Target, a DUF7673 domain-containing protein from Pseudomonas: MKATLDPDTQHALELLLTTAQYDTEQGRVAASFLLSWWNDIDPPRFALTDVWVLNQELAQACAQLFSWLAVHHVPPDLLGFRVPFEALASAWRDRV

Starting nanobody: EVQLVESGGGLVQPGGSLRLSCAASGRTSNTYTMGWFRQAPGKGRELVASILVLYDNTYYPDSVEGRFTISRDNAKRMVYLQMNSLRAEDTAVYYCAADTLDPDGYSTRYWGQGTQVTVSS

In silico complex, binder last:
């Protein structure tokens, strides 16, 4: 069973997930932002000022998603994103 | 640039089904999400289905969940919306949309011209 994102937050998540696939500075920041939400056992190092590296659209996507999760205490698994986040976590560890 | 052309709209009775098609052409290689939106008279355009290209994750708002299904055919560059158990409230112009990501990390959304779906007895 899933919690349902609003369309704007869904779009922000899709954009960040896609960006995180690239081995770029923005991609690494997007990945660390997303993985900080998902896996707390060995979390990536995400500092709030890392968003300053992102272009304005990506930074706004982070803000949109953060605003949502501040009110809804729901992990990505319950939103149907387990597989994409597992793939992201695996890819991120391979890059480090 | 992406061009999108919808087809398959029409008149259908409540409880009926329709399948919308969207043909994509042009520079489609950087498309990361495809979706369907609808706009009823006097209302804003609302998302009714999307599919994340890399993972095939789908999204539906509660109003259509369980009744609508988005799918793609990669080889044909086609996106479909199967609409079942249609209701009068589903009457709207339906638009195909594609989101692309450029090398600088900016997203651009492209729209089709729309196709009318009317659910009426």
């Amino acid at each position: 069973m899933k919690a349902t994102l609003d369309p704007d937050t869904q779009h922000a998540l899709e954009l960040l997930l896609t960006t995180a696939q690239y081995d770029t500075e923005q991609g690494r920041v997007a990945a660390s932002f997303l993985l900080s939400w998902w896996n707390d056992i060995d979390p990536p190092r995400f500092a709030l000022t890392d968003v300053w590296v992102l272009n304005q659209e990506l930074a706004q996507a982070c803000a949109q998603l953060f605003s949502w999760l501040a009110v809804h205490h729901v992990p990505p698994d319950l939103l149907g994103f387990r597989v994409p986040f597992e793939a992201l976590a695996s890819a991120w560890r391979d890059r480090v | 640039e992406v061009q999108l052309v919808e087809s398959g709209g029409g008149l259908v009775q409540p409880g009926g089904s329709l399948r919308l098609s969207c043909a994509a052409s042009g520079r489609t290689s950087n498309t990361y999400t495809m979706g369907w939106f609808r706009q009823a008279p006097g209302k804003g355009r609302e998302l009714v289905a999307s599919i994340l290209v890399l993972y095939d994750n789908t999204y539906y708002p509660d109003s259509v969940e369980g009744r609508f299904t988005i799918s793609r055919d990669n080889a044909k560059r086609m996106v479909y919306l199967q609409m079942n158990s249609l209701r009068a409230e589903d009457t709207a112009v339906y638009y195909c949309a594609a989101d692309t990501l450029d090398p600088d990390g900016y997203s651009t959304r492209y729209w089709g011209q729309g196709t009318q779906v009317t659910v009426s007895s």

The site is mostly helical. On the target, His11, Glu14, Leu15 and Thr18 face the nanobody's CDR1 loop, Gln10, Phe81 and Pro84 face CDR2, and Asn55 and Glu57 face CDR3. Numbering is sequential along each chain, with no antibody scheme. All structures and binding effects here are model predictions, not experimental measurements. Each mutant edits the nanobody and is compared with the baseline, the best design so far.

Problem: What does Asp99→Trp do in CDR3?

Solution: The modelled interface improves, and this mutant becomes the baseline. The aspartate hardly reaches target His11, whereas tryptophan lies against it and forms a hydrogen bond. Binder Tyr32 also engages that histidine now, and binder Thr33 rests against target Glu14. The large ring probably fills space left empty before.

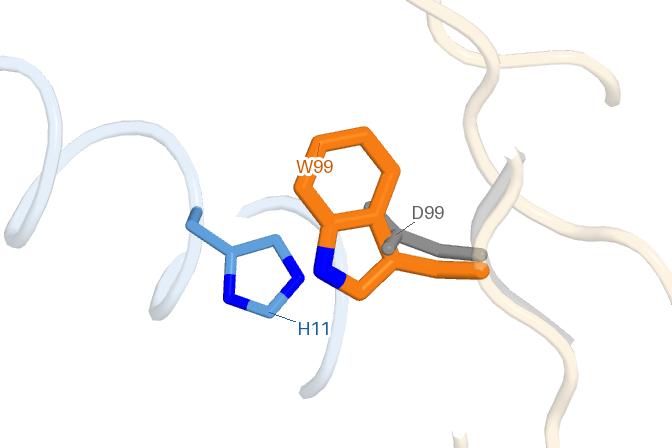
Asp99→Trp beside target His11, with the old side chain gray, the new one orange and target residues blue. Only one of the repeated predictions is pictured each time, with dashes for its possible hydrogen bonds; the text counts only contacts that most of the models share.

Problem: How does Ser50→Glu fare in CDR2?

Solution: Computed binding goes down. Serine hydrogen-bonds to target Glu14, while glutamate brings a negative charge up against it. Repulsion in place of a hydrogen bond is the likely cost.

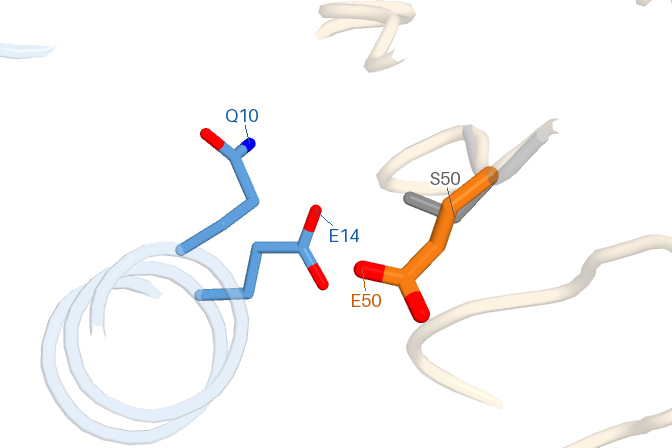
Ser50→Glu with target Gln10 and Glu14.

Problem: What follows from Trp99→Phe?

Solution: The mutant underperforms in silico. Phenylalanine still touches target His11 but lacks tryptophan's ring NH, and the hydrogen bond goes. Binder Tyr32, Thr33 and Leu101 also lose packing, suggesting that both the size and the polar group of tryptophan matter.

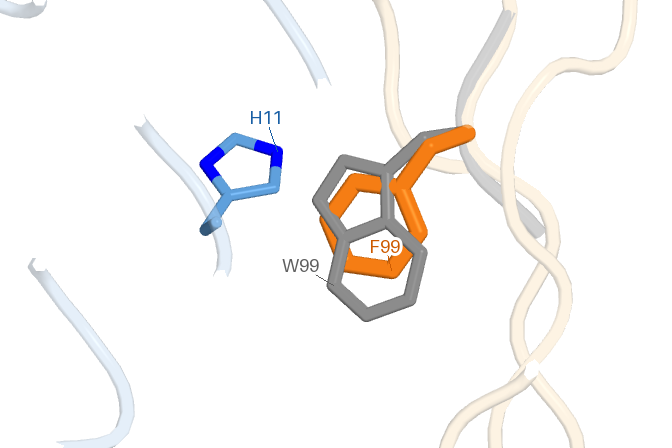
Trp99→Phe with target His11.

Problem: What is the effect of Tyr55→Ala in CDR2?

Solution: The modelled interface deteriorates sharply. Tyrosine rests on target Pro84, a common pairing for aromatic rings. With alanine, the nanobody has no reliable predicted placement, which suggests that this ring helps anchor it.

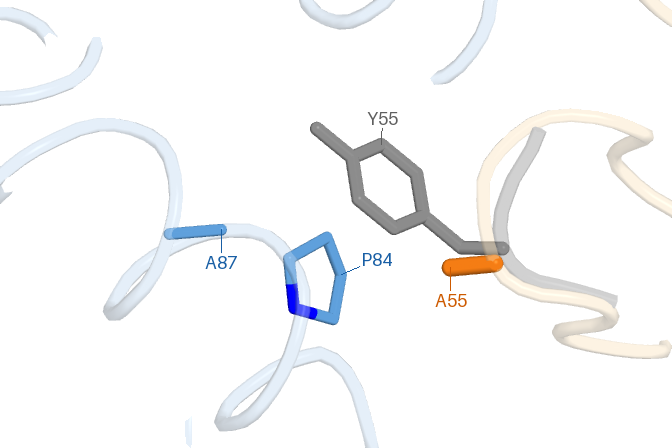
Tyr55→Ala with target Pro84 and Ala87.

Problem: How do Tyr32→Ile, Tyr55→Glu and Tyr106→Phe fare together?

Solution: The mutant is predicted to bind far more weakly, and its position on the target is uncertain. In the baseline, binder Tyr32 covers target His11, Glu14, Leu15 and Thr18, while binder Tyr106 lies against target Asn55 and Glu57. Losing the ring at binder position 55 could be enough, given the alanine result, but the edits cannot be separated.

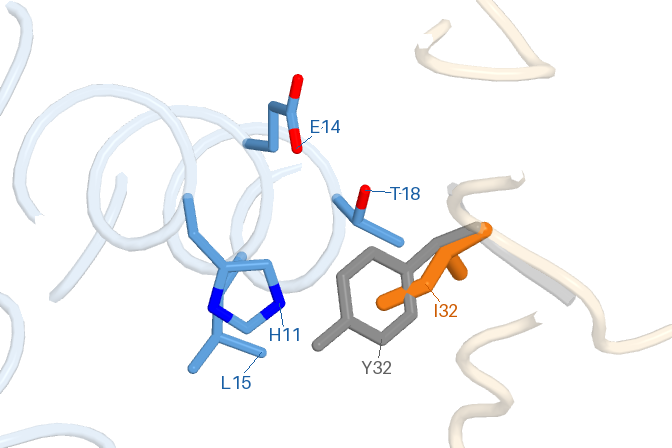
Tyr32→Ile, laid onto the earlier design's pose, with target His11, Glu14, Leu15 and Thr18.

Problem: What happens with Ser107→Glu in CDR3?

Solution: Computed binding goes down steeply. Serine hydrogen-bonds to target Glu57 through both backbone and side chain. Glutamate gives up those bonds and places like charges close together. It gains a bond to target His11, but binder Tyr32 loses its hold there. New CDR3 contacts with target Tyr22 apparently cannot compensate.

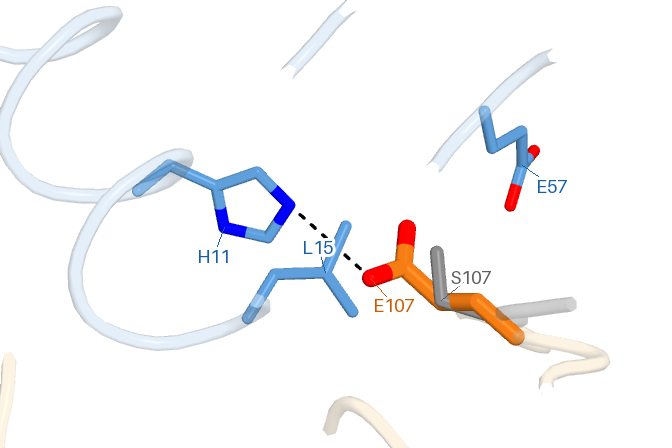
Ser107→Glu with target His11, Leu15 and Glu57.

Problem: What does Tyr59→Glu do in CDR2?

Solution: The edit is predicted to be very harmful. Tyrosine hydrogen-bonds to the backbone of target Leu5 and lies along target Asp6, Pro7 and Gln10. The mutant yields no dependable pose, plausibly because glutamate covers less surface and brings negative charge toward that aspartate.

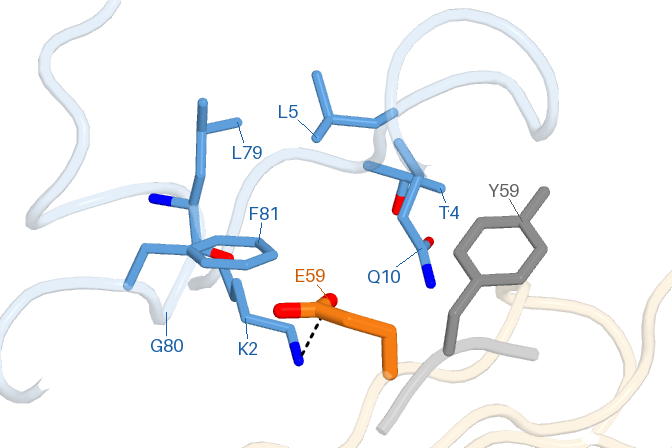
Tyr59→Glu with nearby target residues, including Leu5, Gln10 and Phe81.

Problem: How does Leu52→Phe fare in CDR2?

Solution: It outperforms the baseline in silico and replaces it. Leucine touches only target Glu14, while the larger phenylalanine also reaches target Leu17, probably burying more hydrophobic surface. Nearby, binder Tyr55 gains target Val83, and the backbone of binder Thr58 bonds to target Gln10. Binder Tyr59 gives up its bond to target Leu5 and its packing on Gln10.

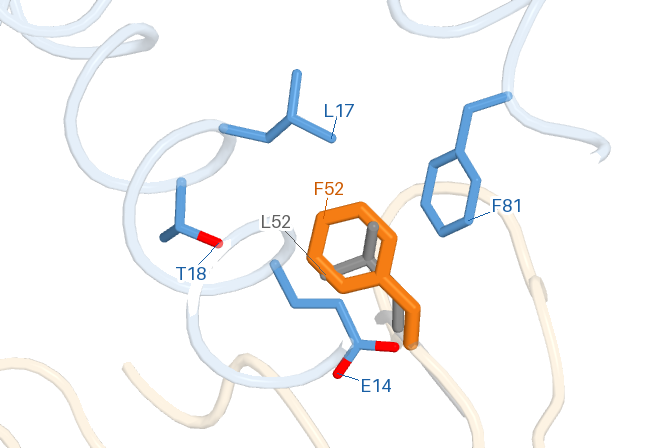
Leu52→Phe with target Glu14, Leu17, Thr18 and Phe81.

Problem: What comes of combining Tyr32→Phe, Thr33→Ser and Ser107→Asp?

Solution: The modelled interface deteriorates. Binder Phe32 keeps tyrosine's packing, and binder Ser33 keeps the hydrogen bond to target Glu14. Target His11 loses its bonds to binder positions 32 and 99 and bonds to the new aspartate instead. That aspartate sits near target Glu57, echoing the earlier charge clash, so it is a likely but unproven culprit.

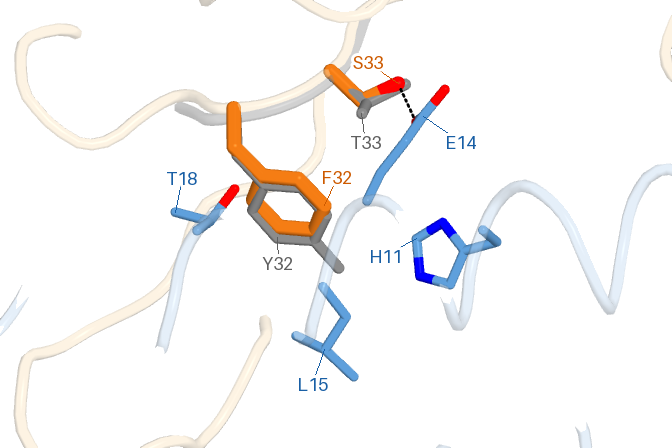
Tyr32→Phe and Thr33→Ser with target His11, Glu14, Leu15 and Thr18.

Problem: What about Tyr32→Phe with Asn57→Ile and Gly105→Ala?

Solution: Computed binding is about the same, and the baseline stays. Isoleucine trades a hydrogen bond to the backbone of target Gly80 for packing on target Pro84, while still touching Phe81. Alanine preserves the backbone bond to target Asn55. Binder positions 32 and 99 stop bonding to target His11. Added packing may offset the lost hydrogen bonds.

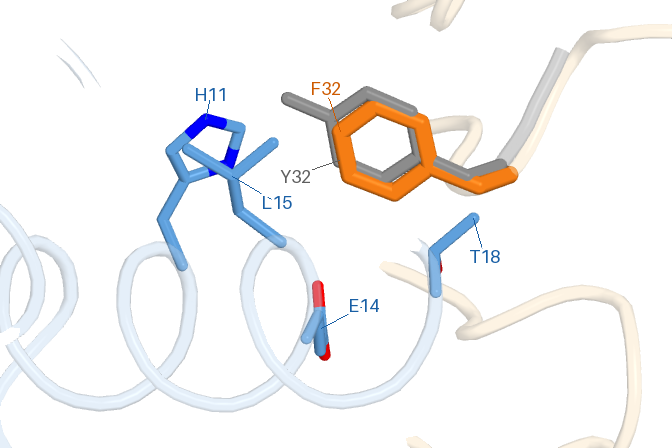
Tyr32→Phe with target His11, Glu14, Leu15 and Thr18.

Problem: What is the effect of Thr58→Ile in CDR2?

Solution: The edit is predicted to be harmless but brings no gain, so it is not kept. Threonine's backbone bonds to target Gln10, which isoleucine only grazes. That bond seems to contribute little.

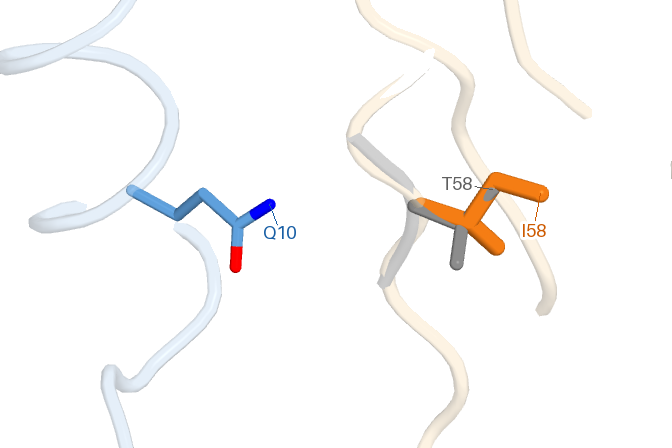
Thr58→Ile with target Gln10.

Problem: What follows from Tyr55→Arg?

Solution: The mutant underperforms badly in silico, with no well-defined binding position. Tyrosine now covers target Val83 and Pro84. Arginine is large but flexible and charged. Taken with the alanine result, this suggests that the nonpolar patch needs a flat ring and that bulk alone is insufficient.

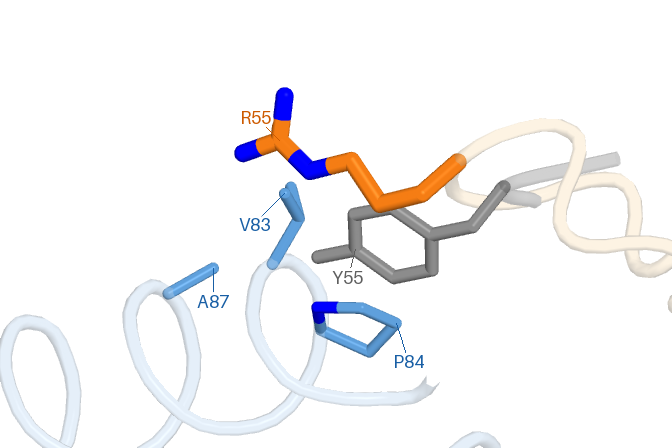
Tyr55→Arg with target Val83, Pro84 and Ala87.

Problem: How do Tyr32→Phe, Asp56→Gly and Gly105→Lys fare together?

Solution: The mutant is predicted to bind more tightly, and all three edits carry forward. Phenylalanine keeps tyrosine's packing without its hydrogen bond. Binder position 56 makes no lasting contact either way, and lysine only brushes target Asn55. Binder Asp104 and position 105 lose backbone bonds, and binder Trp99 its bond to target His11. Meanwhile, binder Leu101 and Pro103 gain contacts with target Tyr22, and binder Phe52 reaches target Phe81. A more positive charge may suit this acidic site, but the contacts do not single out any edit.

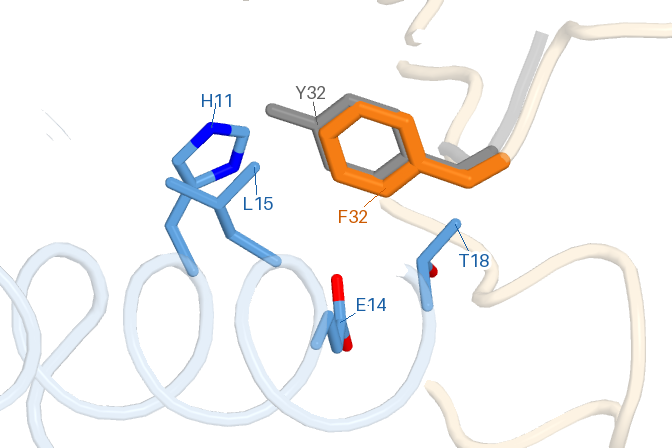
Tyr32→Phe with target His11, Glu14, Leu15 and Thr18.

Problem: What does Phe32→Asp do in CDR1?

Solution: Computed binding goes down drastically, and the nanobody can no longer be placed with confidence. The ring spans target His11, Glu14, Leu15 and Thr18. Aspartate is probably too small to cover that surface and would put a negative charge near the glutamate.

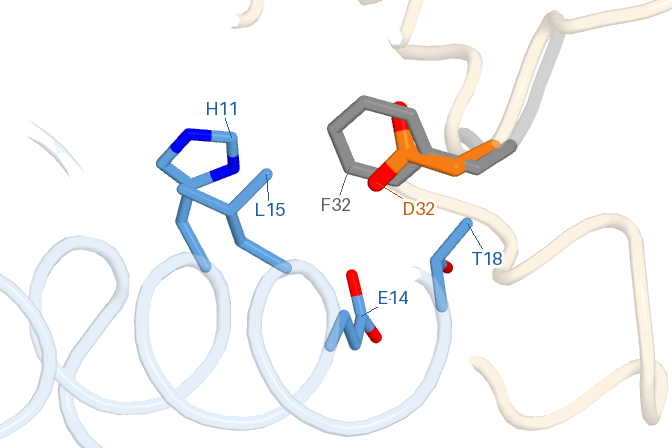
Phe32→Asp with target His11, Glu14, Leu15 and Thr18.

Problem: What comes of Phe32→Tyr, Leu101→Phe and Lys105→Asn together?

Solution: The mutant is predicted to bind more weakly, although binder positions 32 and 99 regain their bonds to target His11. Binder Phe101 touches target Leu15, Thr18, Thr19 and Tyr22 as leucine does, but loses the backbone bond to Tyr22. Binder Asp104 lets go of target Thr24 and Gln26, and the new asparagine makes little contact. A poorer CDR3 fit or the lost positive charge may be responsible.

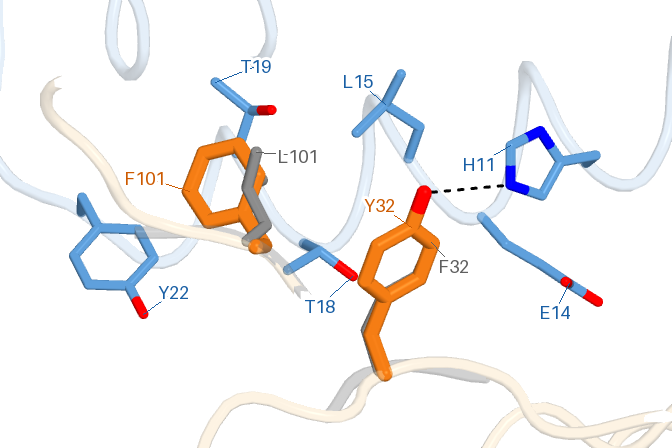
Leu101→Phe and Phe32→Tyr with target His11, Glu14, Leu15, Thr18, Thr19 and Tyr22.

Problem: What happens with Phe52→Glu, Asn57→Tyr and Pro103→Phe?

Solution: The modelled interface deteriorates severely, leaving no trustworthy pose. In the baseline, binder Phe52 meets target Glu14, Leu17 and Phe81, binder Asn57 bonds to target Gly80, and binder Pro103 rests on target Tyr22. A glutamate in that largely hydrophobic spot, beside another acid, is a plausible cause, though the other edits may contribute.

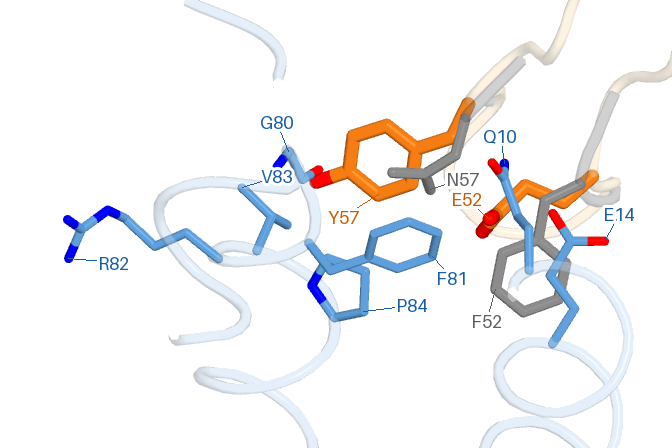
Asn57→Tyr and Phe52→Glu, laid onto the earlier design's pose, with target residues including Glu14, Gly80, Phe81 and Pro84.

The best design carries Tyr32→Phe, Leu52→Phe, Asp56→Gly, Asp99→Trp and Gly105→Lys. It has a confidently modelled interface and far outperforms the starting nanobody in silico.

Its sequence is: EVQLVESGGGLVQPGGSLRLSCAASGRTSNTFTMGWFRQAPGKGRELVASIFVLYGNTYYPDSVEGRFTISRDNAKRMVYLQMNSLRAEDTAVYYCAAWTLDPDKYSTRYWGQGTQVTVSS

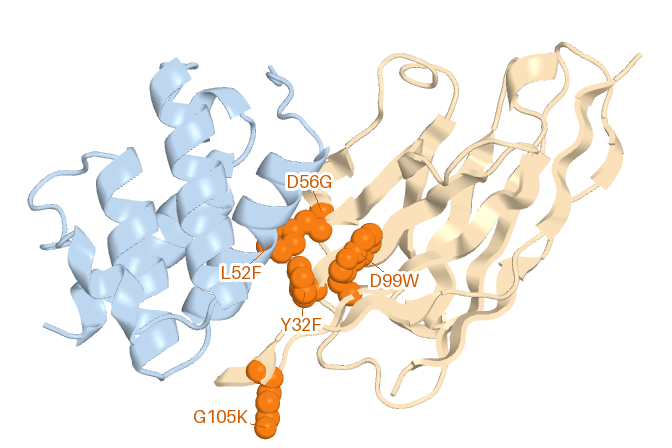
The whole final complex, with the target pale blue, the binder pale orange and side chains that differ from the start as orange spheres.

For this target, the predictions favor aromatic side chains at the main contact points. These are Trp99 against target His11, Phe or Tyr at position 32 across the target helix from His11 to Thr18, Phe52 reaching target Leu17, Tyr55 on target Val83 and Pro84, and Tyr59 near target Pro7. They also favor keeping binder Leu101 beside target Tyr22, and small hydrogen-bonding residues, binder Ser50 and Ser107, near target Glu14 and Glu57 respectively. Binder position 58 appears more tolerant.

The clearest thing to avoid is added negative charge near the target's acids: every mutant that introduces Asp or Glu at binder position 32, 50, 52, 59 or 107 is predicted to bind more weakly. The predictions also disfavor giving up the aromatic rings, and restoring a hydrogen bond does not guarantee a better modelled interface.